Mutations at the interface of a nanobody and a Bacteroidota acetyltransferase

The starting design was a nanobody that sat against an acetyltransferase from Bacteroidota, holding it mainly through CDR2 and CDR3. All structures and effects on binding described here were computed, and none was measured. Residues are numbered sequentially along each chain, without an antibody numbering scheme.

Target sequence: MWSHIGRTQISAGPRALIDIGDNTFINTGAVISSRKCIRIGSNCHIANDVVIMDDDFHDVASHTTNSGAQTIFIGNNVWLATRCIVLKGVSIGDGAVVAAGAVVTKDVPPYTLVGGVPAKPIRNIKPVEQTF

Starting nanobody: EVQLVESGGGLVQPGGSLRLSCAASGFSISGYVMAWFRQAPGKEREFVAESFSGTLAAYGASVVGRFTMSRDDSKNTVYLQMNSLRAEDTAVYYCAAILRELVGLGYSYWGQGTLVTVSS

A model of the two together, with the target as the first chain:
């Protein structure tokens, strides 16, 4: 793959904030676009073509909708798999995993795997102690 | 060529323990979500355990507290420690893998399975 299919785009409006913690990886084609506030913690993995938008960014099909921007919070050690979408106002807890192609419309608890359209909990994740 | 080869199955008495291994070749498991599934005769395939990384795992309700999944990325192998075995644990156990960035889309690679029989 020639990787030119999607440069990562990080754009903030005039009064918006995008804050991304240390050691967070953002793959090609990801879009992080804010009109208010998007905060992403440390040690996250944002896979290719993930979309994180804190506004529904009025389009021609639904220009009568004016719900305004709502802050997105993404915790630490979060994995956002390929082509998932995080919608405005969502909080994603530490250690959560968002399955590929999921559309996250509601908060995700910590250490939870969610998936689907709209995303629903699939199972709980547990930290594993290293015993070597 | 991608292969997953399970081993360690066998006959064990109720209350006993068994350790399964799955050796991977053709790819490095470090970038993959690895899992165990099982299928008893006449039943649907059942999720058993899933390892996101050396630090994160999930378990099926029927095995939580009794089974422990681990992975050794340096040996390209995953393990399933099965304790307090019961007759209902009798099944063919399958190892499965999916690229971590594609988690949720159904597992891409499957082993041939190893039979575990729990009977007195």
């Amino acid at each position: 793959m020639w990787s030119h299919i999607g440069r990562t785009q990080i754009s903030a409006g005039p009064r918006a904030l995008i804050d991304i913690g240390d050691n967070t990886f953002i793959n090609t084609g990801a879009v992080i676009s804010s009109r208010k506030c998007i905060r992403i913690g440390s040690n996250c993995h944002i896979a290719n073509d993930v979309v994180i938008m804190d506004d529904d960014f009025h389009d021609v099909a639904s220009h009568t909708t004016n719900s305004g921007a709502q802050t997105i919070f993404i915790g630490n050690n979060v994995w956002l798999a390929t082509r998932c979408i995080v919608l405005k106002g969502v909080s994603i807890g530490d250690g959560a995993v968002v399955a590929a192609g999921a559309v996250v419309t509601k908060d995700v608890p910590p250490y939870t795997l969610v998936g689907g359209v709209p995303a629903k909990p699939i199972r709980n994740i547990k930290p594993v102690e290293q015993t070597f | 060529e991608v292969q997953l080869v399970e081993s360690g199955g066998g006959l064990v008495q109720p209350g006993g323990s068994l350790r399964l291994s799955c050796a991977a070749s053709g790819f490095s498991i470090s970038g993959y979500v690895m899992a165990w599934f099982r299928q008893a005769p006449g039943k649907e395939r059942e999720f058993v355990a899933e390892s996101f990384s050396g630090t994160l795992a999930a378990y099926g309700a029927s095995v939580v507290g009794r089974f422990t999944m681990s992975r050794d990325d340096s040996k390209n192998t995953v393990y399933l420690q099965m304790n307090s075995l019961r007759a209902e644990d009798t099944a063919v156990y399958y190892c499965a893998a999916i690229l971590r960035e594609l988690v949720g889309l159904g597992y891409s690679y499957w082993g041939q399975g190893t039979l575990v029989t729990v009977s007195s």

In CDR2, the binder's Thr55 and Ala57 made backbone hydrogen bonds to the target's Val128 and Lys126, while Phe52 and Leu56 covered a hydrophobic patch around the target's Ile125. The binder's Glu50 formed a salt bridge with the target's Arg123, which was flanked by Ala58 and the framework residue Phe47. CDR3 lay across the target's Trp79, Thr82 and Ala100. Each candidate was built from the best design so far, called the reference, and compared with it. Mutated residues always belong to the binder.

The first candidate had leucine in place of Phe52, which packed against the target's Val97, Leu113 and Ile125, and lysine in place of Arg100, which lay against the target's Trp79 and hydrogen-bonded to it through the backbone. Its rank was essentially unchanged, and the starting design remained the reference. Leucine touched Trp79 and Ile125, and lysine kept the packing without the hydrogen bond. Both mutations preserved the character of the side chain, which may explain the tolerance.

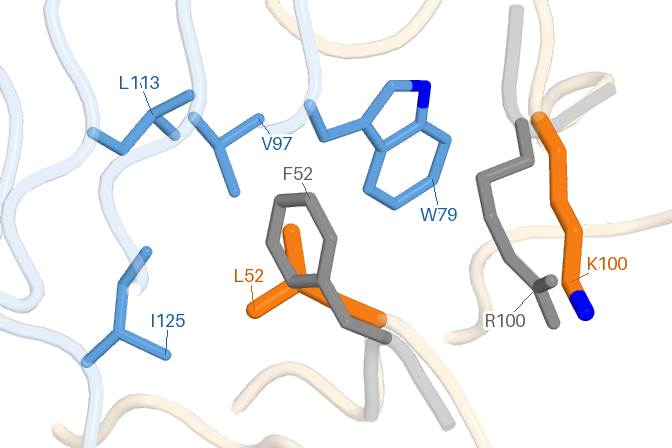
Leucine in place of Phe52 and lysine in place of Arg100 near the target's Trp79, Val97, Leu113 and Ile125, with old side chains gray, new ones orange and target residues blue. Only one of the repeated predictions is pictured each time, with dashes for its possible hydrogen bonds; the text goes by what most predictions agree on, which may be fewer bonds.

Next came proline in place of Leu56, which rested on the target's Tyr111 and Ile125, and lysine in place of Val103, whose backbone bonded to the target's Ala100. Predicted affinity decreased sharply, and no reliable binding pose emerged. Proline may have distorted the CDR2 backbone, or lysine may have brought a charge into hydrophobic surroundings.

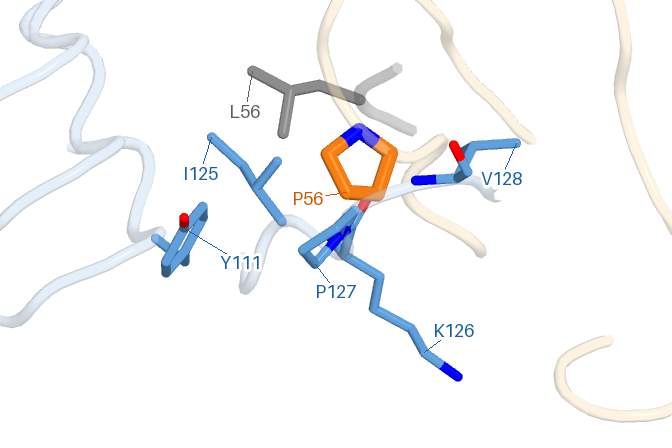
Proline in place of Leu56, overlaid on the reference pose beside the target's Tyr111 and Ile125 to Val128.

Another candidate put methionine in place of Leu56, on the same two target residues, and aspartate in place of Glu101, which hydrogen-bonded to the target's Asn27 and Thr82 and touched Ala47. It ranked higher and became the reference. Methionine reached the target's Gly95 as well, while the shorter acid exchanged Asn27 for His45 and kept its other contacts. Either the flexible hydrophobic chain or the repositioned carboxylate could have improved the fit.

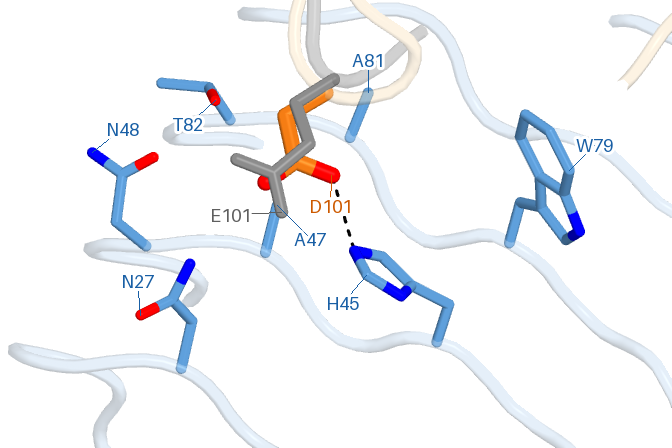
Aspartate in place of Glu101 among the target's Asn27, His45, Ala47 and Thr82.

Glutamate in place of Arg100, the neighbor of the target's Trp79, was then paired with leucine in place of Asp101, which bonded to the target's His45 and Thr82. The predicted loss was large, and the binder could not be placed with confidence. A reversed charge beside the indole ring and the removal of a hydrogen-bonding side chain were both plausible causes.

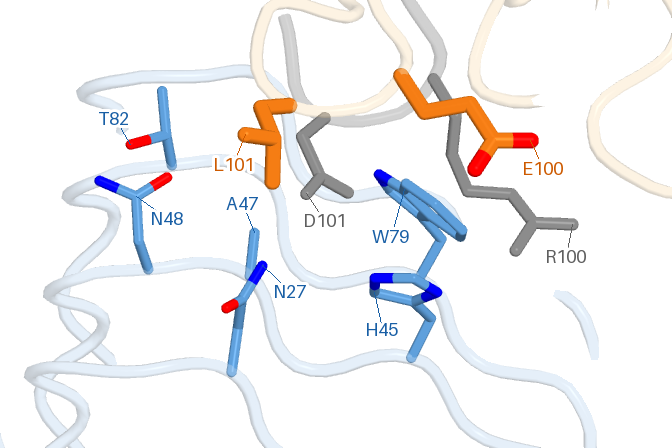
Glutamate in place of Arg100 and leucine in place of Asp101, with the target's His45, Trp79 and Thr82.

The following candidate carried leucine in place of Ala57, whose backbone bonded to the target's Lys126, and aspartate in place of Gly106, which had no stable contact. Predicted affinity increased, and both mutations entered the reference. Leucine kept the bond and added packing on the target's Val128, and the binder's Phe52 gained contact with Leu113. Asp106 stayed clear of the target, but an indirect effect on charge or loop shape could not be excluded.

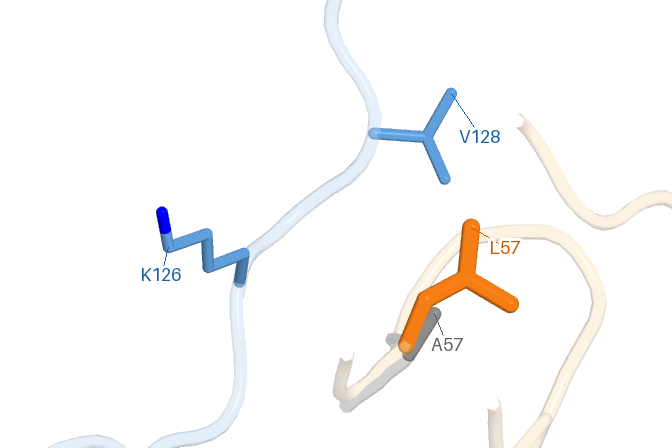
Leucine in place of Ala57 beside the target's Lys126 and Val128.

Alanine in place of Leu57, which touched the target's Lys126 and Val128, was combined with glycine in place of Ala58, which packed on the target's Arg123. This candidate ranked lower. The backbone bond survived, but the Val128 packing disappeared and glycine only grazed Arg123 to Ile125. Reduced contact or a looser backbone may have been responsible.

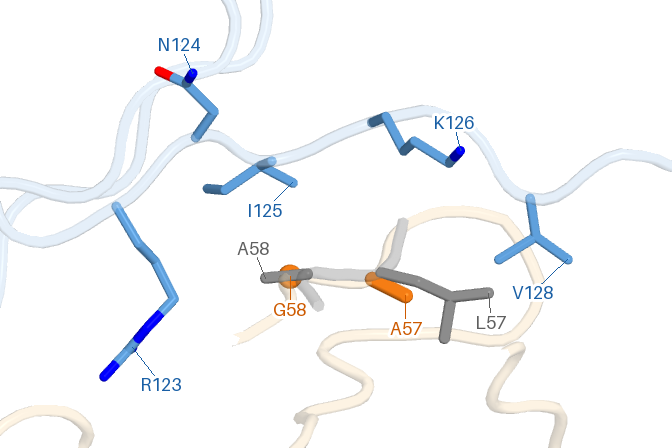
Alanine in place of Leu57 and glycine in place of Ala58 along the target's Arg123 to Lys126 and Val128.

A further candidate had glycine in place of Arg100 and proline in place of Asp101, the residues facing the target's Trp79, His45 and Thr82. It ranked far lower, with no dependable pose. Glycine has no side chain to lay on tryptophan, and proline lacks both a carboxylate and a backbone amide hydrogen, so this part of CDR3 probably lost its anchorage.

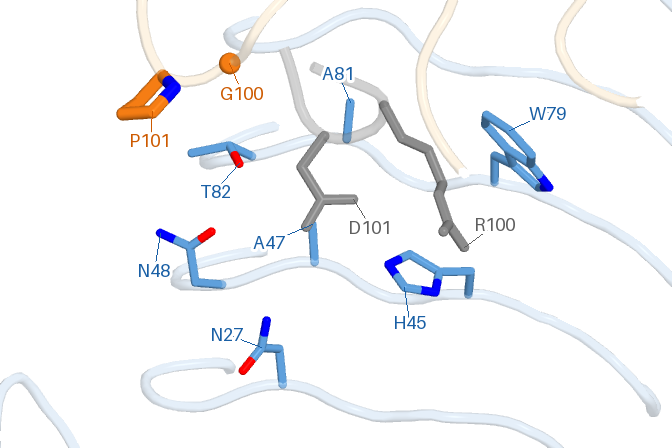
Glycine in place of Arg100 and proline in place of Asp101, overlaid on the reference pose near the target's His45, Trp79 and Thr82.

Serine in place of Arg100, again at the target's Trp79, came with tyrosine in place of Leu102, which lightly touched the target's Thr82 and Ala100. The result was a large predicted loss. Yet serine still packed on Trp79 and bonded to it through the backbone, and tyrosine packed on Thr82. The binder's Phe52 lost contact with Trp79, but the contacts did little to explain so steep a fall.

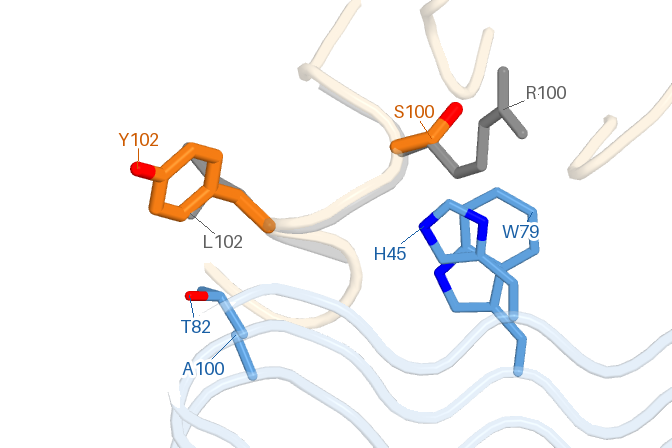
Serine in place of Arg100 and tyrosine in place of Leu102, with the target's Trp79, Thr82 and Ala100.

The next mutations were isoleucine in place of Val33, a CDR1 residue that brushed the target's Trp79, and phenylalanine in place of Leu57, at the target's Lys126 and Val128. Predicted affinity held about level, so neither was kept. Isoleucine made no lasting contact, and phenylalanine reproduced those of leucine, suggesting that the ring fitted but added little.

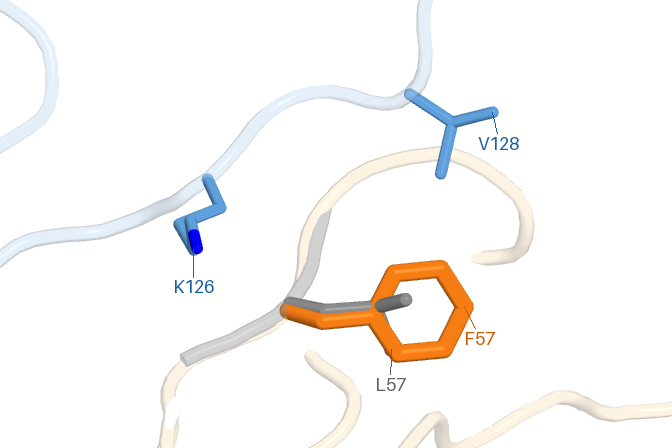
Phenylalanine in place of Leu57 beside the target's Lys126 and Val128.

Leucine in place of Met56, which in this reference packed on the target's Ile125, was tested with alanine in place of Leu57, which packed on the target's Val128. These returns to the starting residues ranked lower. Leu56 touched Tyr111 and Ile125, and Ala57 gave up Val128. Since Asp101 and Asp106 were retained, the CDR2 pair of methionine and leucine appeared to have contributed to the earlier gains.

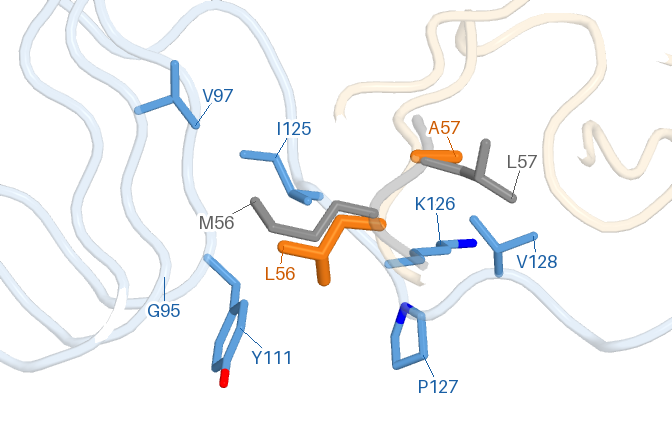
Leucine in place of Met56 and alanine in place of Leu57 near the target's Tyr111, Ile125, Lys126 and Val128.

Another candidate had asparagine in place of Asp101, the partner of the target's His45 and Thr82, and isoleucine in place of Val103, backbone-bonded to the target's Ala100. Predicted affinity decreased. Asparagine kept the existing bonds and added one to Trp79, while isoleucine reached Val97 and Leu113, and the binder's Phe52 lost Leu113. The missing negative charge or crowding by isoleucine may have outweighed the added contacts.

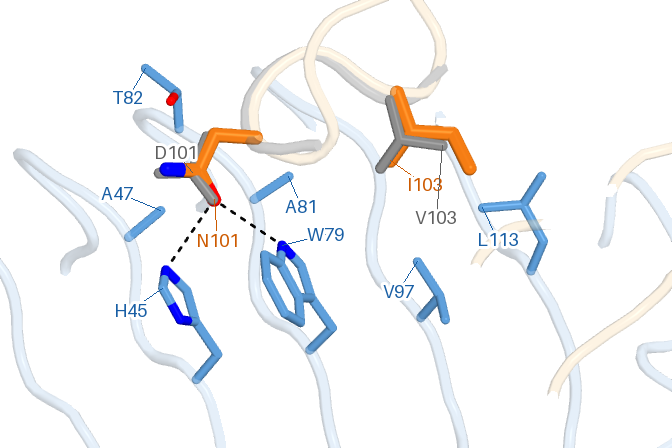
Asparagine in place of Asp101 and isoleucine in place of Val103, with the target's His45, Trp79, Val97 and Leu113.

Arginine in place of Leu102, at the fringe of the target's Thr82 and Ala100, accompanied phenylalanine in place of Leu105, which packed on that same alanine. The candidate ranked much lower. Phenylalanine kept the contact, but arginine came close to the target's Arg83. Repulsion between the two positive charges was a likely cause, although the bulkier ring may have contributed.

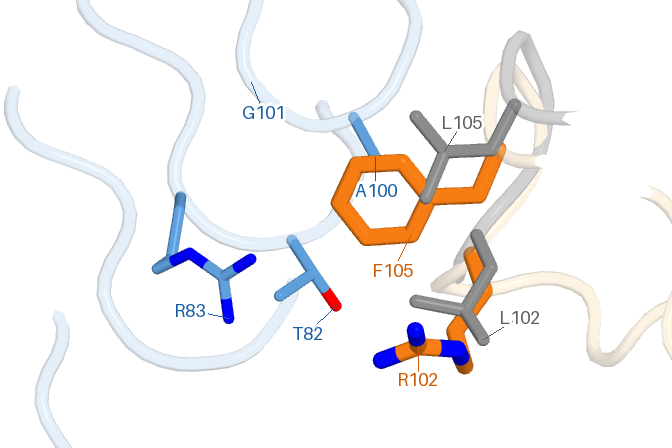
Arginine in place of Leu102 and phenylalanine in place of Leu105 near the target's Thr82, Arg83 and Ala100.

Tyrosine was then put in place of both Met56 and Leu57, which lay on the target's Ile125 and Val128 respectively. A predicted loss followed. Tyr56 spread over Tyr111, Ile125 and Pro127, and Tyr57 preserved the contacts of leucine. The contacts gave no clear reason, though two rigid rings with polar tips may have suited this surface less well.

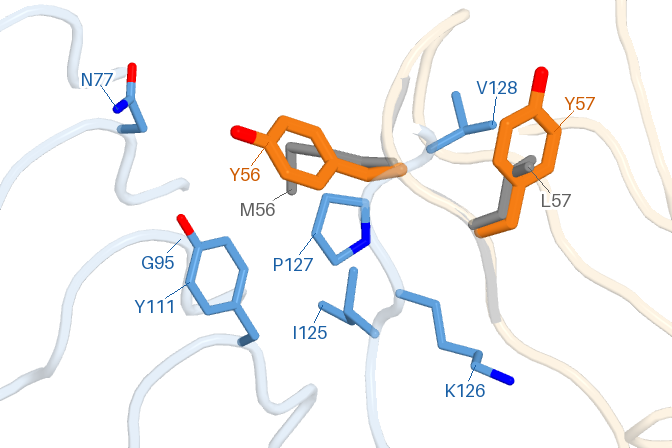
Tyrosine in place of Met56 and Leu57 beside the target's Tyr111 and Ile125 to Val128.

The next candidate had leucine in place of Gly54, which skimmed the target's Val128, and histidine in place of Leu102, loosely touching the target's Thr82 and Ala100. Its rank hardly moved, and the reference stood. Leucine only grazed the target's Gln130, and histidine remained as peripheral as its predecessor. Both positions probably lay too near the rim for these side chains to matter.

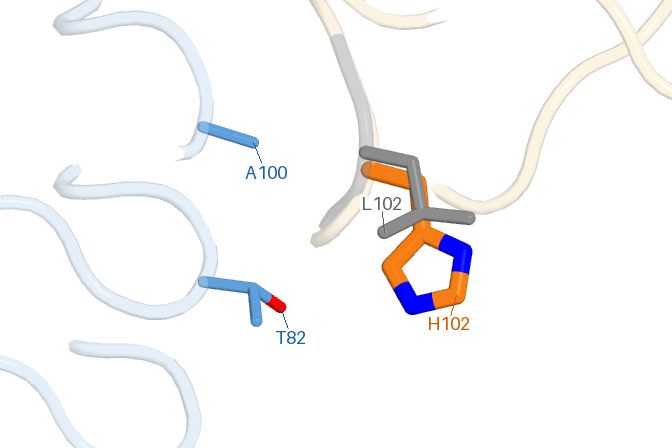
Histidine in place of Leu102 near the target's Thr82 and Ala100.

Isoleucine was introduced in place of Ala58, against the target's Arg123, and in place of Val103, bonded to the target's Ala100. Predicted affinity decreased greatly. Ile58 packed on Leu113, Arg123 and Ile125, and Ile103 on Val97 and Leu113, while the binder's Phe52 lost Leu113 and Ile125. The two larger side chains seemed to overfill one patch from opposite sides.

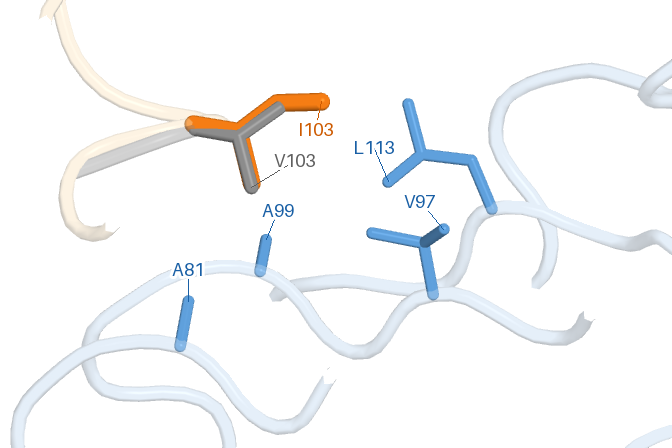
Isoleucine in place of Val103 among the target's Ala81, Val97, Ala99 and Leu113.

Aspartate in place of Val33, which just reached the target's Trp79, was joined by alanine in place of Leu57, at the target's Lys126 and Val128. This gave a predicted gain, and the candidate became the reference. Asp33 made no persistent contact, and Ala57 kept only its backbone bond, but the binder's Met56 gained the target's Lys126 and Pro127, and Ala58 gained Ile125. Alanine at 57 had featured in two losses with other partners, so aspartate may have acted indirectly, through charge or a shift of CDR2, though it was never tested alone.

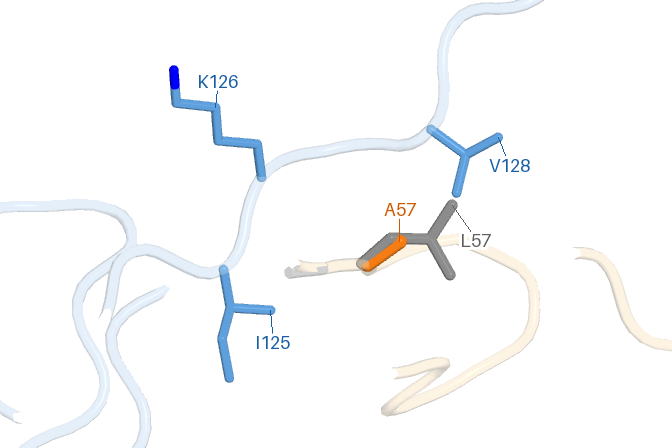
Alanine in place of Leu57 beside the target's Ile125, Lys126 and Val128.

That candidate was the best overall, ranking far above the start with a confidently predicted interface. It carried methionine in place of Leu56 and aspartate in place of Val33, Glu101 and Gly106.

Final nanobody: EVQLVESGGGLVQPGGSLRLSCAASGFSISGYDMAWFRQAPGKEREFVAESFSGTMAAYGASVVGRFTMSRDDSKNTVYLQMNSLRAEDTAVYYCAAILRDLVGLDYSYWGQGTLVTVSS

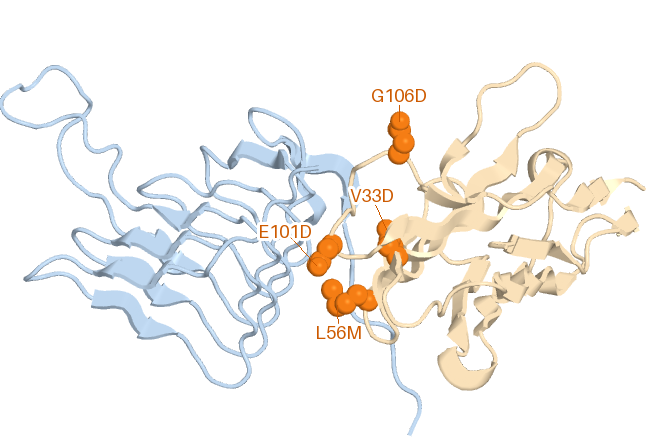
The final complex, with the target pale blue, the binder pale orange and side chains that differ from the start shown as orange spheres.

For this target, the predictions favored a binder that kept backbone bonds from positions 55 and 57 to the target's Val128 and Lys126, and from 101 and 103 to its Thr82 and Ala100. They favored a flexible hydrophobic residue at 56, with small side chains such as alanine at 58 and valine at 103 leaving room for Phe52. Position 57 accepted alanine, leucine or phenylalanine, depending on context. In CDR3, they favored a long basic residue at 100 against the target's Trp79 and a short acid at 101 near its His45. The binder's Phe47, Glu50 and Leu105 persisted as contacts, and the best design also bore acids at 33 and 106, away from direct contact. Although every mutation was tested in a pair, the predictions argued against proline at 56 or 101, glycine at 58 or 100, positive charge at 102 or 103, and extra bulk over the target's Leu113.